Substitutions in a minibinder against a phosphoribosyltransferase domain-containing protein

The target is a phosphoribosyltransferase domain-containing protein, or possibly one domain of it.

Target sequence: MSDISYTWEEYIDLNEKLVAMVAKSGWQFDSILCLSRGGMRPGDFFSRVYDMPLAVLATSSYREAKGTVQSDLDISDCITGVSELKGRVLLVDDMVDSGKTIREVIEHLKKRYPGITEIRVAVLWYKAHSVLVPDWHVEYLEDNPWIHQPFECYDALGPAKLIELVEAKEAAKKA

Starting binder: SEEEWRSIYMLARVILDESKGNPEKYRAVQELIELLKDARENGDLSSATIDKMFDKLVEIVRM

The two are predicted to dock like this:
């Protein structure tokens, strides 16, 4: 199994490439919707570059709600940053792995927001085994490598260790 | 835990990249990364082991 690690600089480059790729396509859209947490970083790049609000779907809450016996889920209860979705929607995530969650989200969005005319998907990474093909991707992953993103250093670090690290970095600057 | 190990491993990788202009720091981080790999291979993922590796990393950052 291969293993690919990204630096912060490389990760920023991927985000810039994705935004540029969509911009070069000439496709116009009315809303940006990202899937938290992974989609929030590329989504913010789109939001800032296009000077548009960023709507966020709380993916964990969405998955939990879908798993209940009460399956009358209103997807709008999992979305913030927008009162209505209509027209063309750019859906942003960091990766399409299985593609199942994104596909389900698209189906629910179209049912809940009949004013939506089109949804297109932009991601940083697209894995070969996905059931959904994104409209834009920066890197295609045939071998299903383990992707190490630079922010993963924080996933189980904890605030106490982060304090120590920050103080060490500050001390090094003064030396 | 595996999750704690991964966090410290990726932190070491980030510091490695940041230290490319400092050969002593760069080598020290490389050596620490090998210790982290060895700990995982031996199944030594206790919080105590991870804390020791983190302390070593902080020491390197202060260099």
């Amino acid at each position: 199994m291969s293993d690919i690690s990204y630096t912060w600089e490389e990760y920023i480059d991927l985000n810039e490439k994705l935004v540029a790729m969509v911009a070069k396509s000439g496709w116009q859209f009315d809303s940006i919707l990202c899937l938290s947490r992974g989609g929030m970083r590329p989504g913010d790049f789109f939001s800032r570059v296009y000077d548009m609000p960023l709507a966020v779907l709380a993916t964990s809450s969405y998955r939990e709600a879908k798993g209940t016996v009460q399956s009358d889920l209103d997807i709008s209860d999992c979305i913030t940053g927008v009162s209505e979705l209509k027209g063309r929607v750019l859906l942003v995530d960091d990766m399409v792995d299985s593609g199942k969650t994104i596909r389900e989200v698209i189906e629910h969005l179209k049912k809940r927001y009949p004013g939506i005319t089109e949804i297109r998907v932009a991601v940083l990474w697209y894995k070969a085994h996905s059931v959904l093909v994104p409209d834009w991707h920066v890197e295609y992953l045939e071998d299903n490598p383990w992707i190490h993103q630079p922010f993963e250093c924080y996933d189980a670090l904890g605030p106490a260790k982060l304090i120590e690290l920050v103080e060490a970095k500050e001390a090094a600057k003064k030396a | 835990s595996e999750e704690e190990w991964r966090s410290i491993y990726m932190l070491a990788r980030v510091i490695l990249d940041e230290s490319k202009g400092n050969p002593e720091k760069y080598r020290a981080v490389q050596e620490l990364i090998e210790l982290l790999k060895d700990a995982r291979e031996n199944g030594d993922l206790s919080s105590a082991t991870i804390d020791k590796m983190f302390d070593k990393l902080v020491e390197i950052v202060r260099m």

All structures and binding outcomes described here are computed predictions rather than measurements.

The first step applies S7→F + V61→E to the starting binder. Binder S7 hydrogen-bonds to the backbone of target C153 and L157 and rests on A156, while binder V61 lies against target A168 and K169. With these substitutions, binding would probably be severely compromised. No reliable complex emerges. Phenylalanine cannot make serine's side-chain hydrogen bonds, a plausible cause, although the new charge at position 61 may contribute.

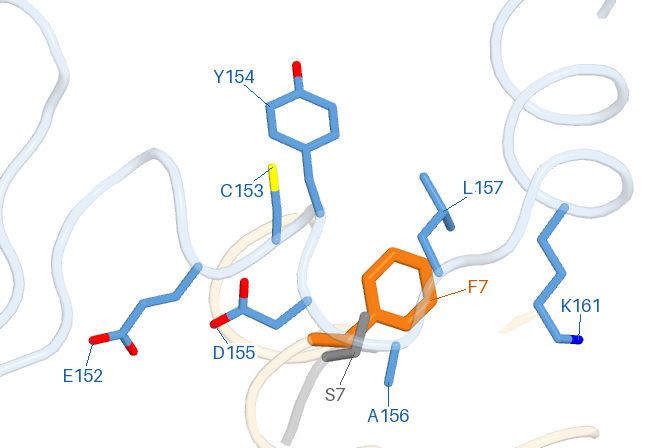
Binder S7→F near target C153, A156 and L157, with the old side chain gray, the new one orange and target residues blue. These views use one predicted model apiece and draw its polar contacts as dashes; the text follows the consensus of the predictions, so the two can differ.

The starting design remains the parent for E4→H + S7→F + D51→S + D55→L. Besides the backbone-bonding serine, this replaces E4, which grazes target A156, D51, which forms a salt bridge with target K161, and D55, which sits near the like charge of target E164. The net result is far poorer predicted binding. The binder cannot be placed with confidence. The recurrence of S7→F casts suspicion on it, but neither step isolates it.

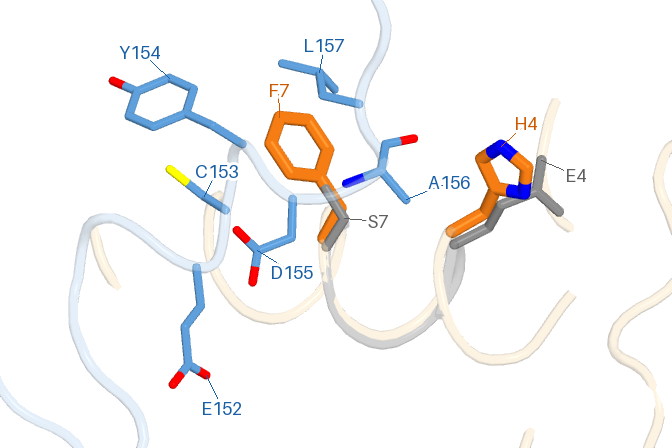
Binder S7→F + E4→H, overlaid on the parent's pose, near target C153, A156 and L157.

K56→E + V58→L alters the binder's third helix, where K56 has no lasting target contact and V58 only brushes target E164 and A168. Predicted affinity improves over the parent, and both substitutions are carried forward. L58 settles against target E164 and L165, while E56 stays out of contact. The longer leucine probably reaches the target helix better, though an indirect contribution from E56 is possible.

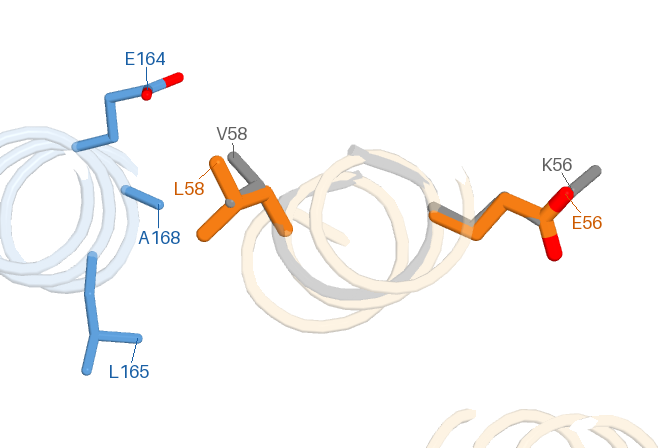
Binder V58→L + K56→E, shown with target E164, L165 and A168.

On this new parent, A39→L + D55→R replaces a noncontacting alanine in the second helix and the aspartate near target E164. The expected effect is to leave binding about as it is, and the parent stays. L39 also makes no steady contact. R55 forms a salt bridge with target E164 but approaches the positive K161, so attraction and repulsion may cancel.

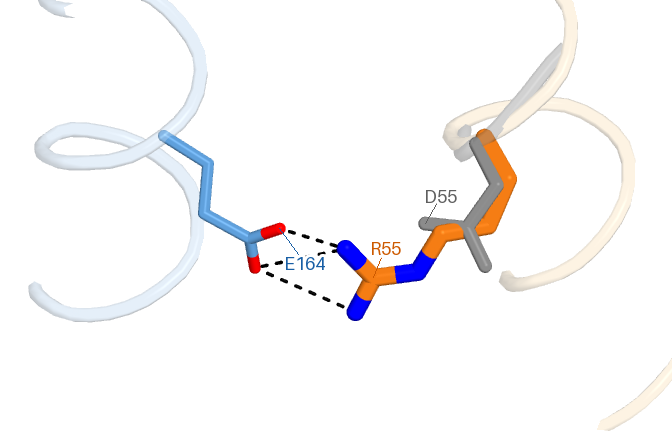
Binder D55→R beside target E164.

E2→D + E3→A + I8→A + E18→Y changes the first helix. E2 grazes target W146, E3 rests on target A156, I8 lightly touches target L157 and K161, and E18 pairs with target K169. If these changes were made, binding would probably be much weaker. Positions 2, 8 and 18 lose contact, and A3 keeps only a faint one. Binder S7 leaves target A156 and gains a bond to the D155 backbone. The missing salt bridge and reduced packing are likely contributors.

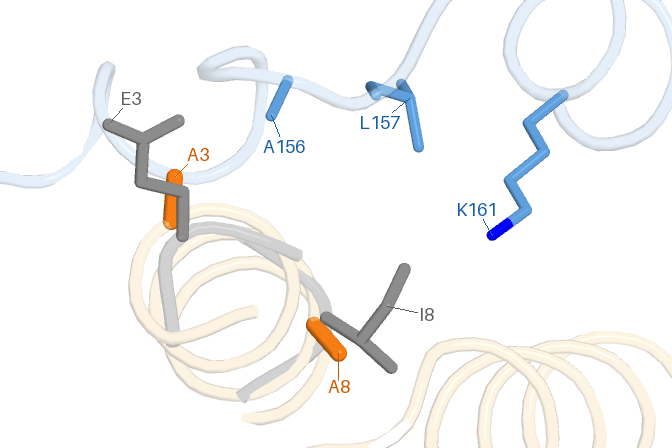
Binder E3→A + I8→A with target A156, L157 and K161.

In E4→L + D55→N + L58→V + V61→I, the outgoing E4 skims target A156, D55 neighbors target E164, and L58 and V61 cover target E164, L165, A168 and K169. On balance, predicted binding is poorer. L4 reaches target L157 and K161, N55 grazes target E164, and I61 keeps valine's partners, but V58 makes only light contact. Binder V14 and D17 also lose target W8 and T7. The result fits a preference for leucine at position 58 without proving it.

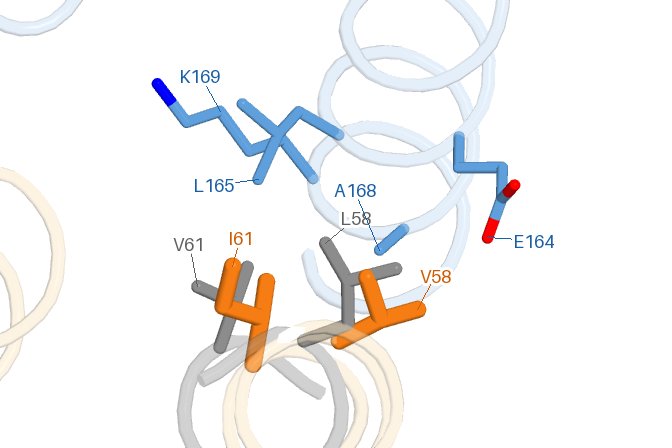
Binder V61→I + L58→V with target E164, L165, A168 and K169.

The next step is E2→Q + E3→D + S7→D + V61→M. In the parent, E2 brushes target W146, E3 meets target A156, S7 bonds to the target backbone, and V61 contacts target A168 and K169. Computed affinity falls far below the parent's. No dependable binding mode is found. Aspartate may fail at position 7 because, unlike serine, it cannot normally donate a hydrogen bond to a backbone carbonyl, a limitation phenylalanine shares.

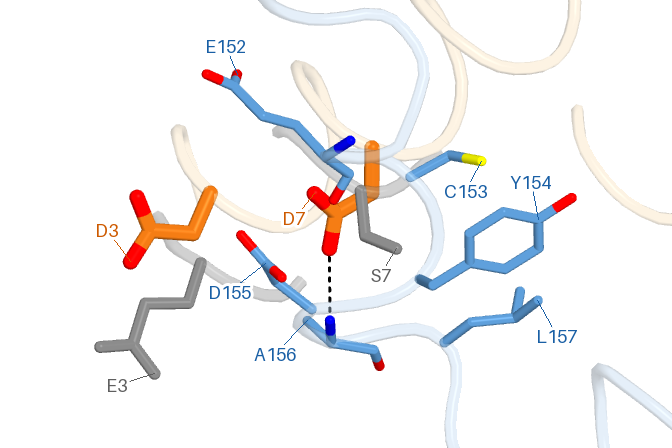
Binder S7→D + E3→D near target C153, D155, A156 and L157.

E2→F + E3→L + R6→K + L58→R replaces two residues at target W146 (E2 and the more closely packed R6), E3 at target A156, and L58 at target E164 and L165. Together they are predicted to weaken binding. F2 and L3 keep similar contacts, K6 bonds to target H148 and pairs with E152, and R58 bridges to target E164 but gives up L165. Packing on target T7, W8 and A156 by other binder residues is also lost, suggesting that the new charge pairs do not repay a looser fit.

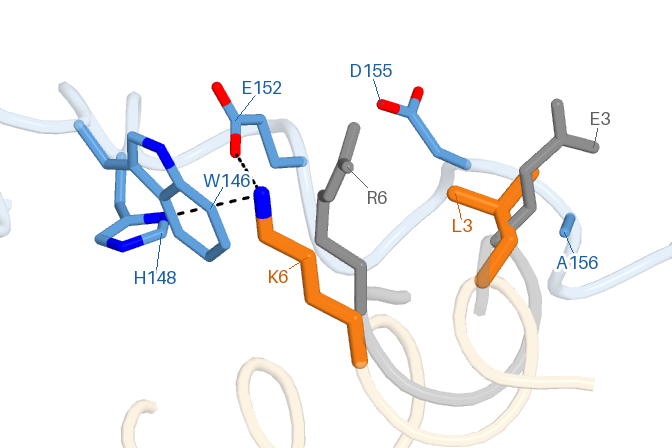
Binder R6→K + E3→L with target W146, H148, E152 and A156.

In R6→H + R13→D + D17→F + K25→Y, the original R6 and D17 lie against target W146 and T7, while R13 and K25 just reach target S5 and A172. With this set, binding would probably suffer greatly. The complex is too uncertain for its contacts to explain why.

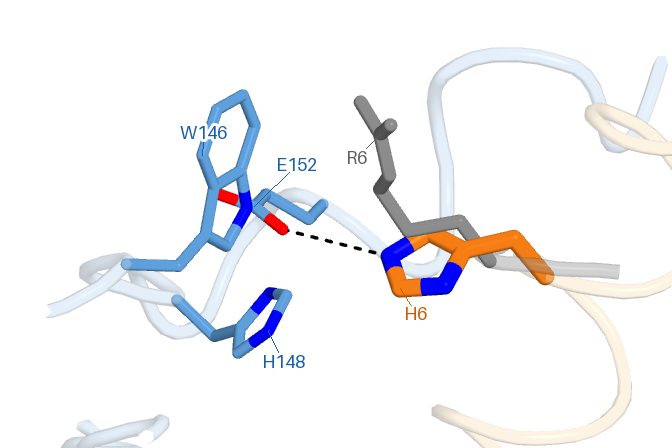
Binder R6→H near target W146, H148 and E152.

E2→Q + E3→Q + L11→F + R13→K changes L11, seated on target C153 and L165, along with residues at target W146, A156 and S5. The overall prediction is much poorer binding. F11 adds target Y154 and L157, Q3 adds target D155, and Q2 and K13 remain marginal. However, binder S7, V14 and D17 lose their packing on target A156, W8 and T7. The larger ring may displace the first helix, although the same losses occur in variants that keep L11.

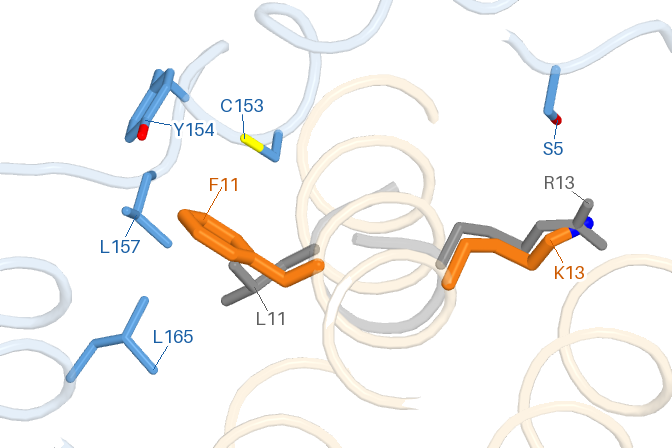
Binder L11→F + R13→K with target S5, C153, Y154, L157 and L165.

For E3→R + R6→H + I15→L + V61→R, the parent has E3 on target A156, R6 on target W146, I15 grazing target K169, and V61 on target A168 and K169. Modelled affinity declines steeply from the parent. R3 retains target A156 and H6 adds target H148 and E152, but L15 loses contact, as do binder V14 and D17. R61 places a positive charge beside target K169, and that repulsion may be part of the cost.

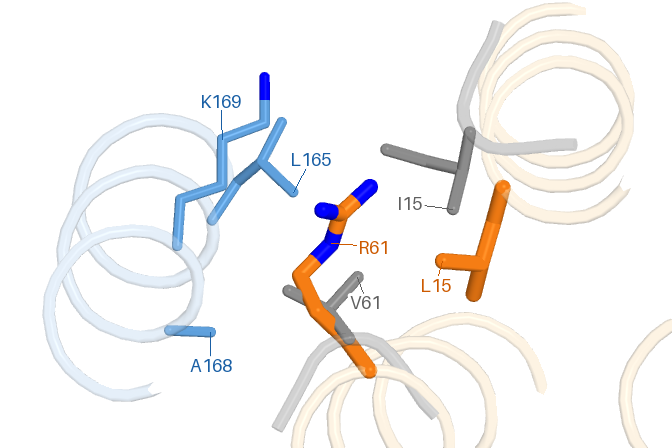
Binder V61→R + I15→L near target L165, A168 and K169.

E2→V + E18→W + D51→Y + F54→D replaces a light contact with target W146, the salt-bridge partners of target K169 and K161, and a ring lying across target L157, K161 and E164. The expected effect is to weaken binding greatly. No credible placement results. Removing the charge pairs while putting a carboxylate near target E164 could account for this.

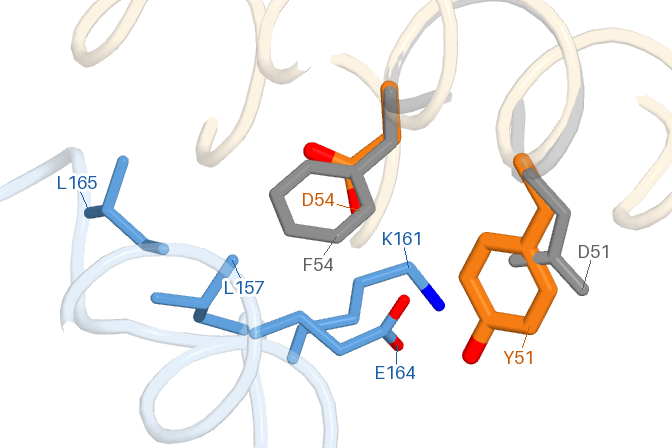
Binder F54→D + D51→Y, overlaid on the parent's pose, with target L157, K161 and E164.

E18→D + F54→Y + D55→E + V61→I again changes the partner of target K169 and the F54 ring, plus the residues beside target E164 and A168. If it were made, binding would probably be reduced. D18 loses the salt bridge, presumably because it is shorter. Y54 bonds to the backbone of target K161 but leaves E164, while E55 keeps the like-charge encounter and I61 packs as valine did. Binder L58 gains target A168 and binder V14 loses target W8, so no single cause stands out.

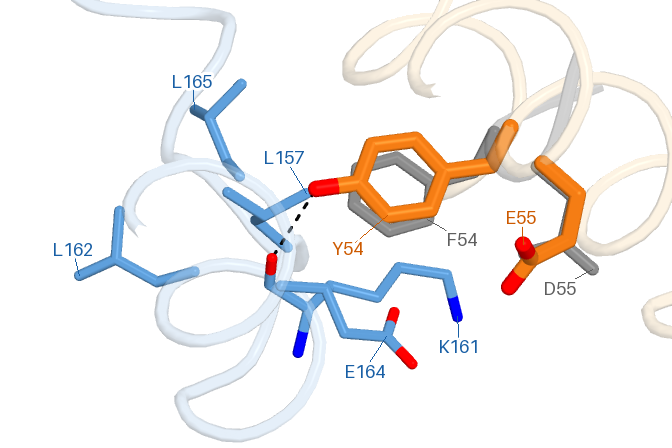
Binder F54→Y + D55→E with target L157, K161 and E164.

In I8→E + M10→E + R40→E + V61→W, the outgoing M10 lies on target H148, E152 and C153. I8 skims target L157 and K161, R40 rests on target W146, and V61 meets target A168 and K169. The result is far poorer predicted binding. The binder's position is unresolved, but added negative charge plausibly suits this acidic surface badly, especially beside target E152.

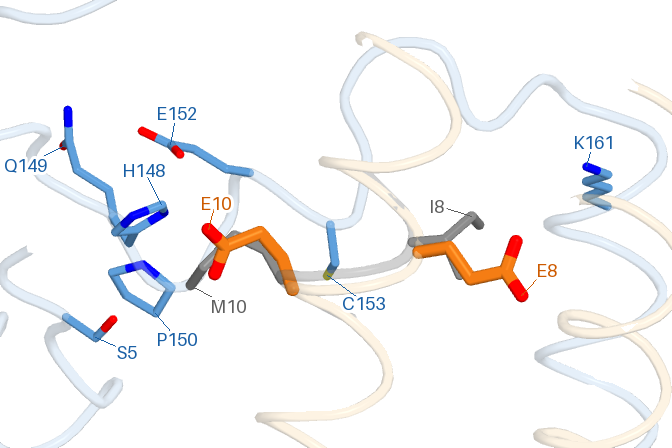
Binder M10→E + I8→E near target H148, E152, C153 and K161.

I8→V + R13→Y exchanges residues that only lightly touch the target, the first at L157 and K161 and the second at S5. Predicted affinity shows little departure from the parent, which is retained. Y13 bonds to the backbone of target S5 and lies along S5, Y6 and T7, while V8 loses contact. The gain and loss may offset each other, or both may matter little.

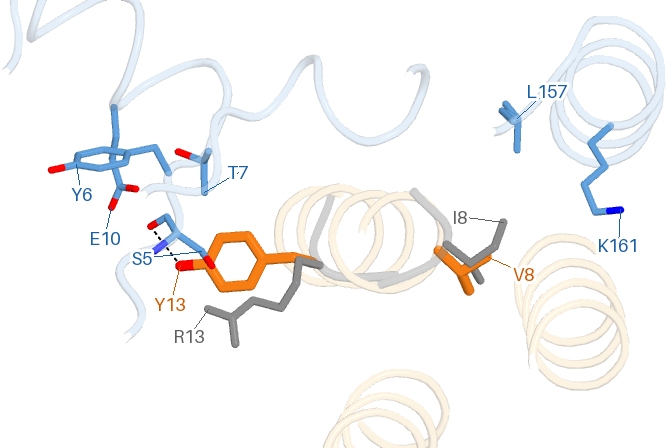
Binder R13→Y + I8→V with target S5, Y6, T7, L157 and K161.

E2→M + E3→R + V14→N + E34→G replaces E2, which grazes target W146, E3 and V14, which rest on target A156 and W8, and the noncontacting E34. The combination is predicted to strengthen binding and is kept. M2 now packs against target W146, R3 and N14 bond to the target backbone at D155 and P150 respectively, and binder R6 gains a hydrogen bond to target H148. G34 stays out of contact. The new bonds and reduced negative charge may both help, but no substitution earns sole credit, and E3→R also appears in a variant predicted to be much weaker.

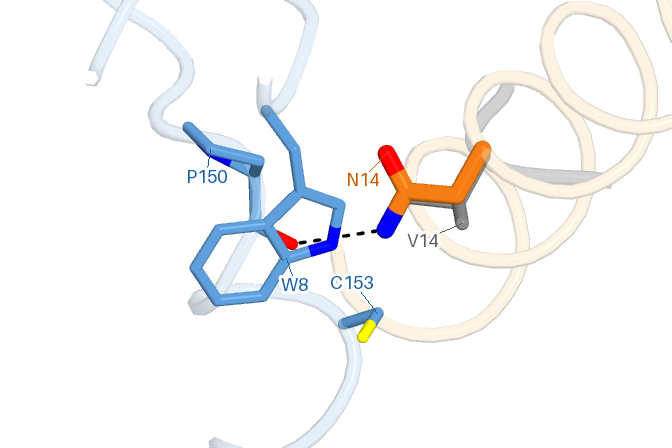
Binder V14→N near target W8, P150 and C153.

The best design overall carries E2→M + E3→R + V14→N + E34→G + K56→E + V58→L. Its interface is modelled with confidence, and it is predicted to bind far better than the start.

Final binder: SMREWRSIYMLARNILDESKGNPEKYRAVQELIGLLKDARENGDLSSATIDKMFDELLEIVRM

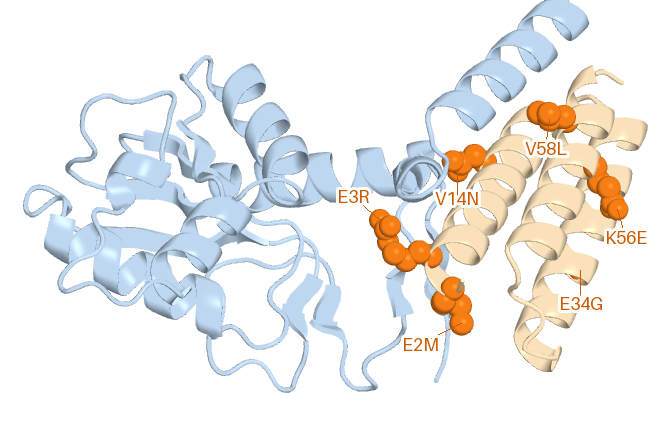
The final complex, with the target pale blue, the binder pale orange and side chains that differ from the start as orange spheres.

The predictions favor a binder that engages this target mainly through its first and third helices. On the first, they favor a small hydrogen-bond donor, S7, against the backbone of target C153 and L157, with nonaromatic hydrophobic M10 and L11 around target C153. Binder M2, W5 and R6, joined by R40 from the second helix, gather at target W146, and R6 also engages target H148 and E152. Polar R3 and N14 add bonds to the target backbone. On the third helix, the predictions favor hydrophobic F54, L58 and V61 along target K161 to K169, with acidic binder D51 near target K161.

They disfavor a bulky or acidic residue at binder position 7, a ring at 11, charges at 10, 54, 58 or 61, and replacement of E18, although each warning rests on combined substitutions. Extra contacts alone do not ensure better predicted binding, particularly when the first helix loses its hold elsewhere.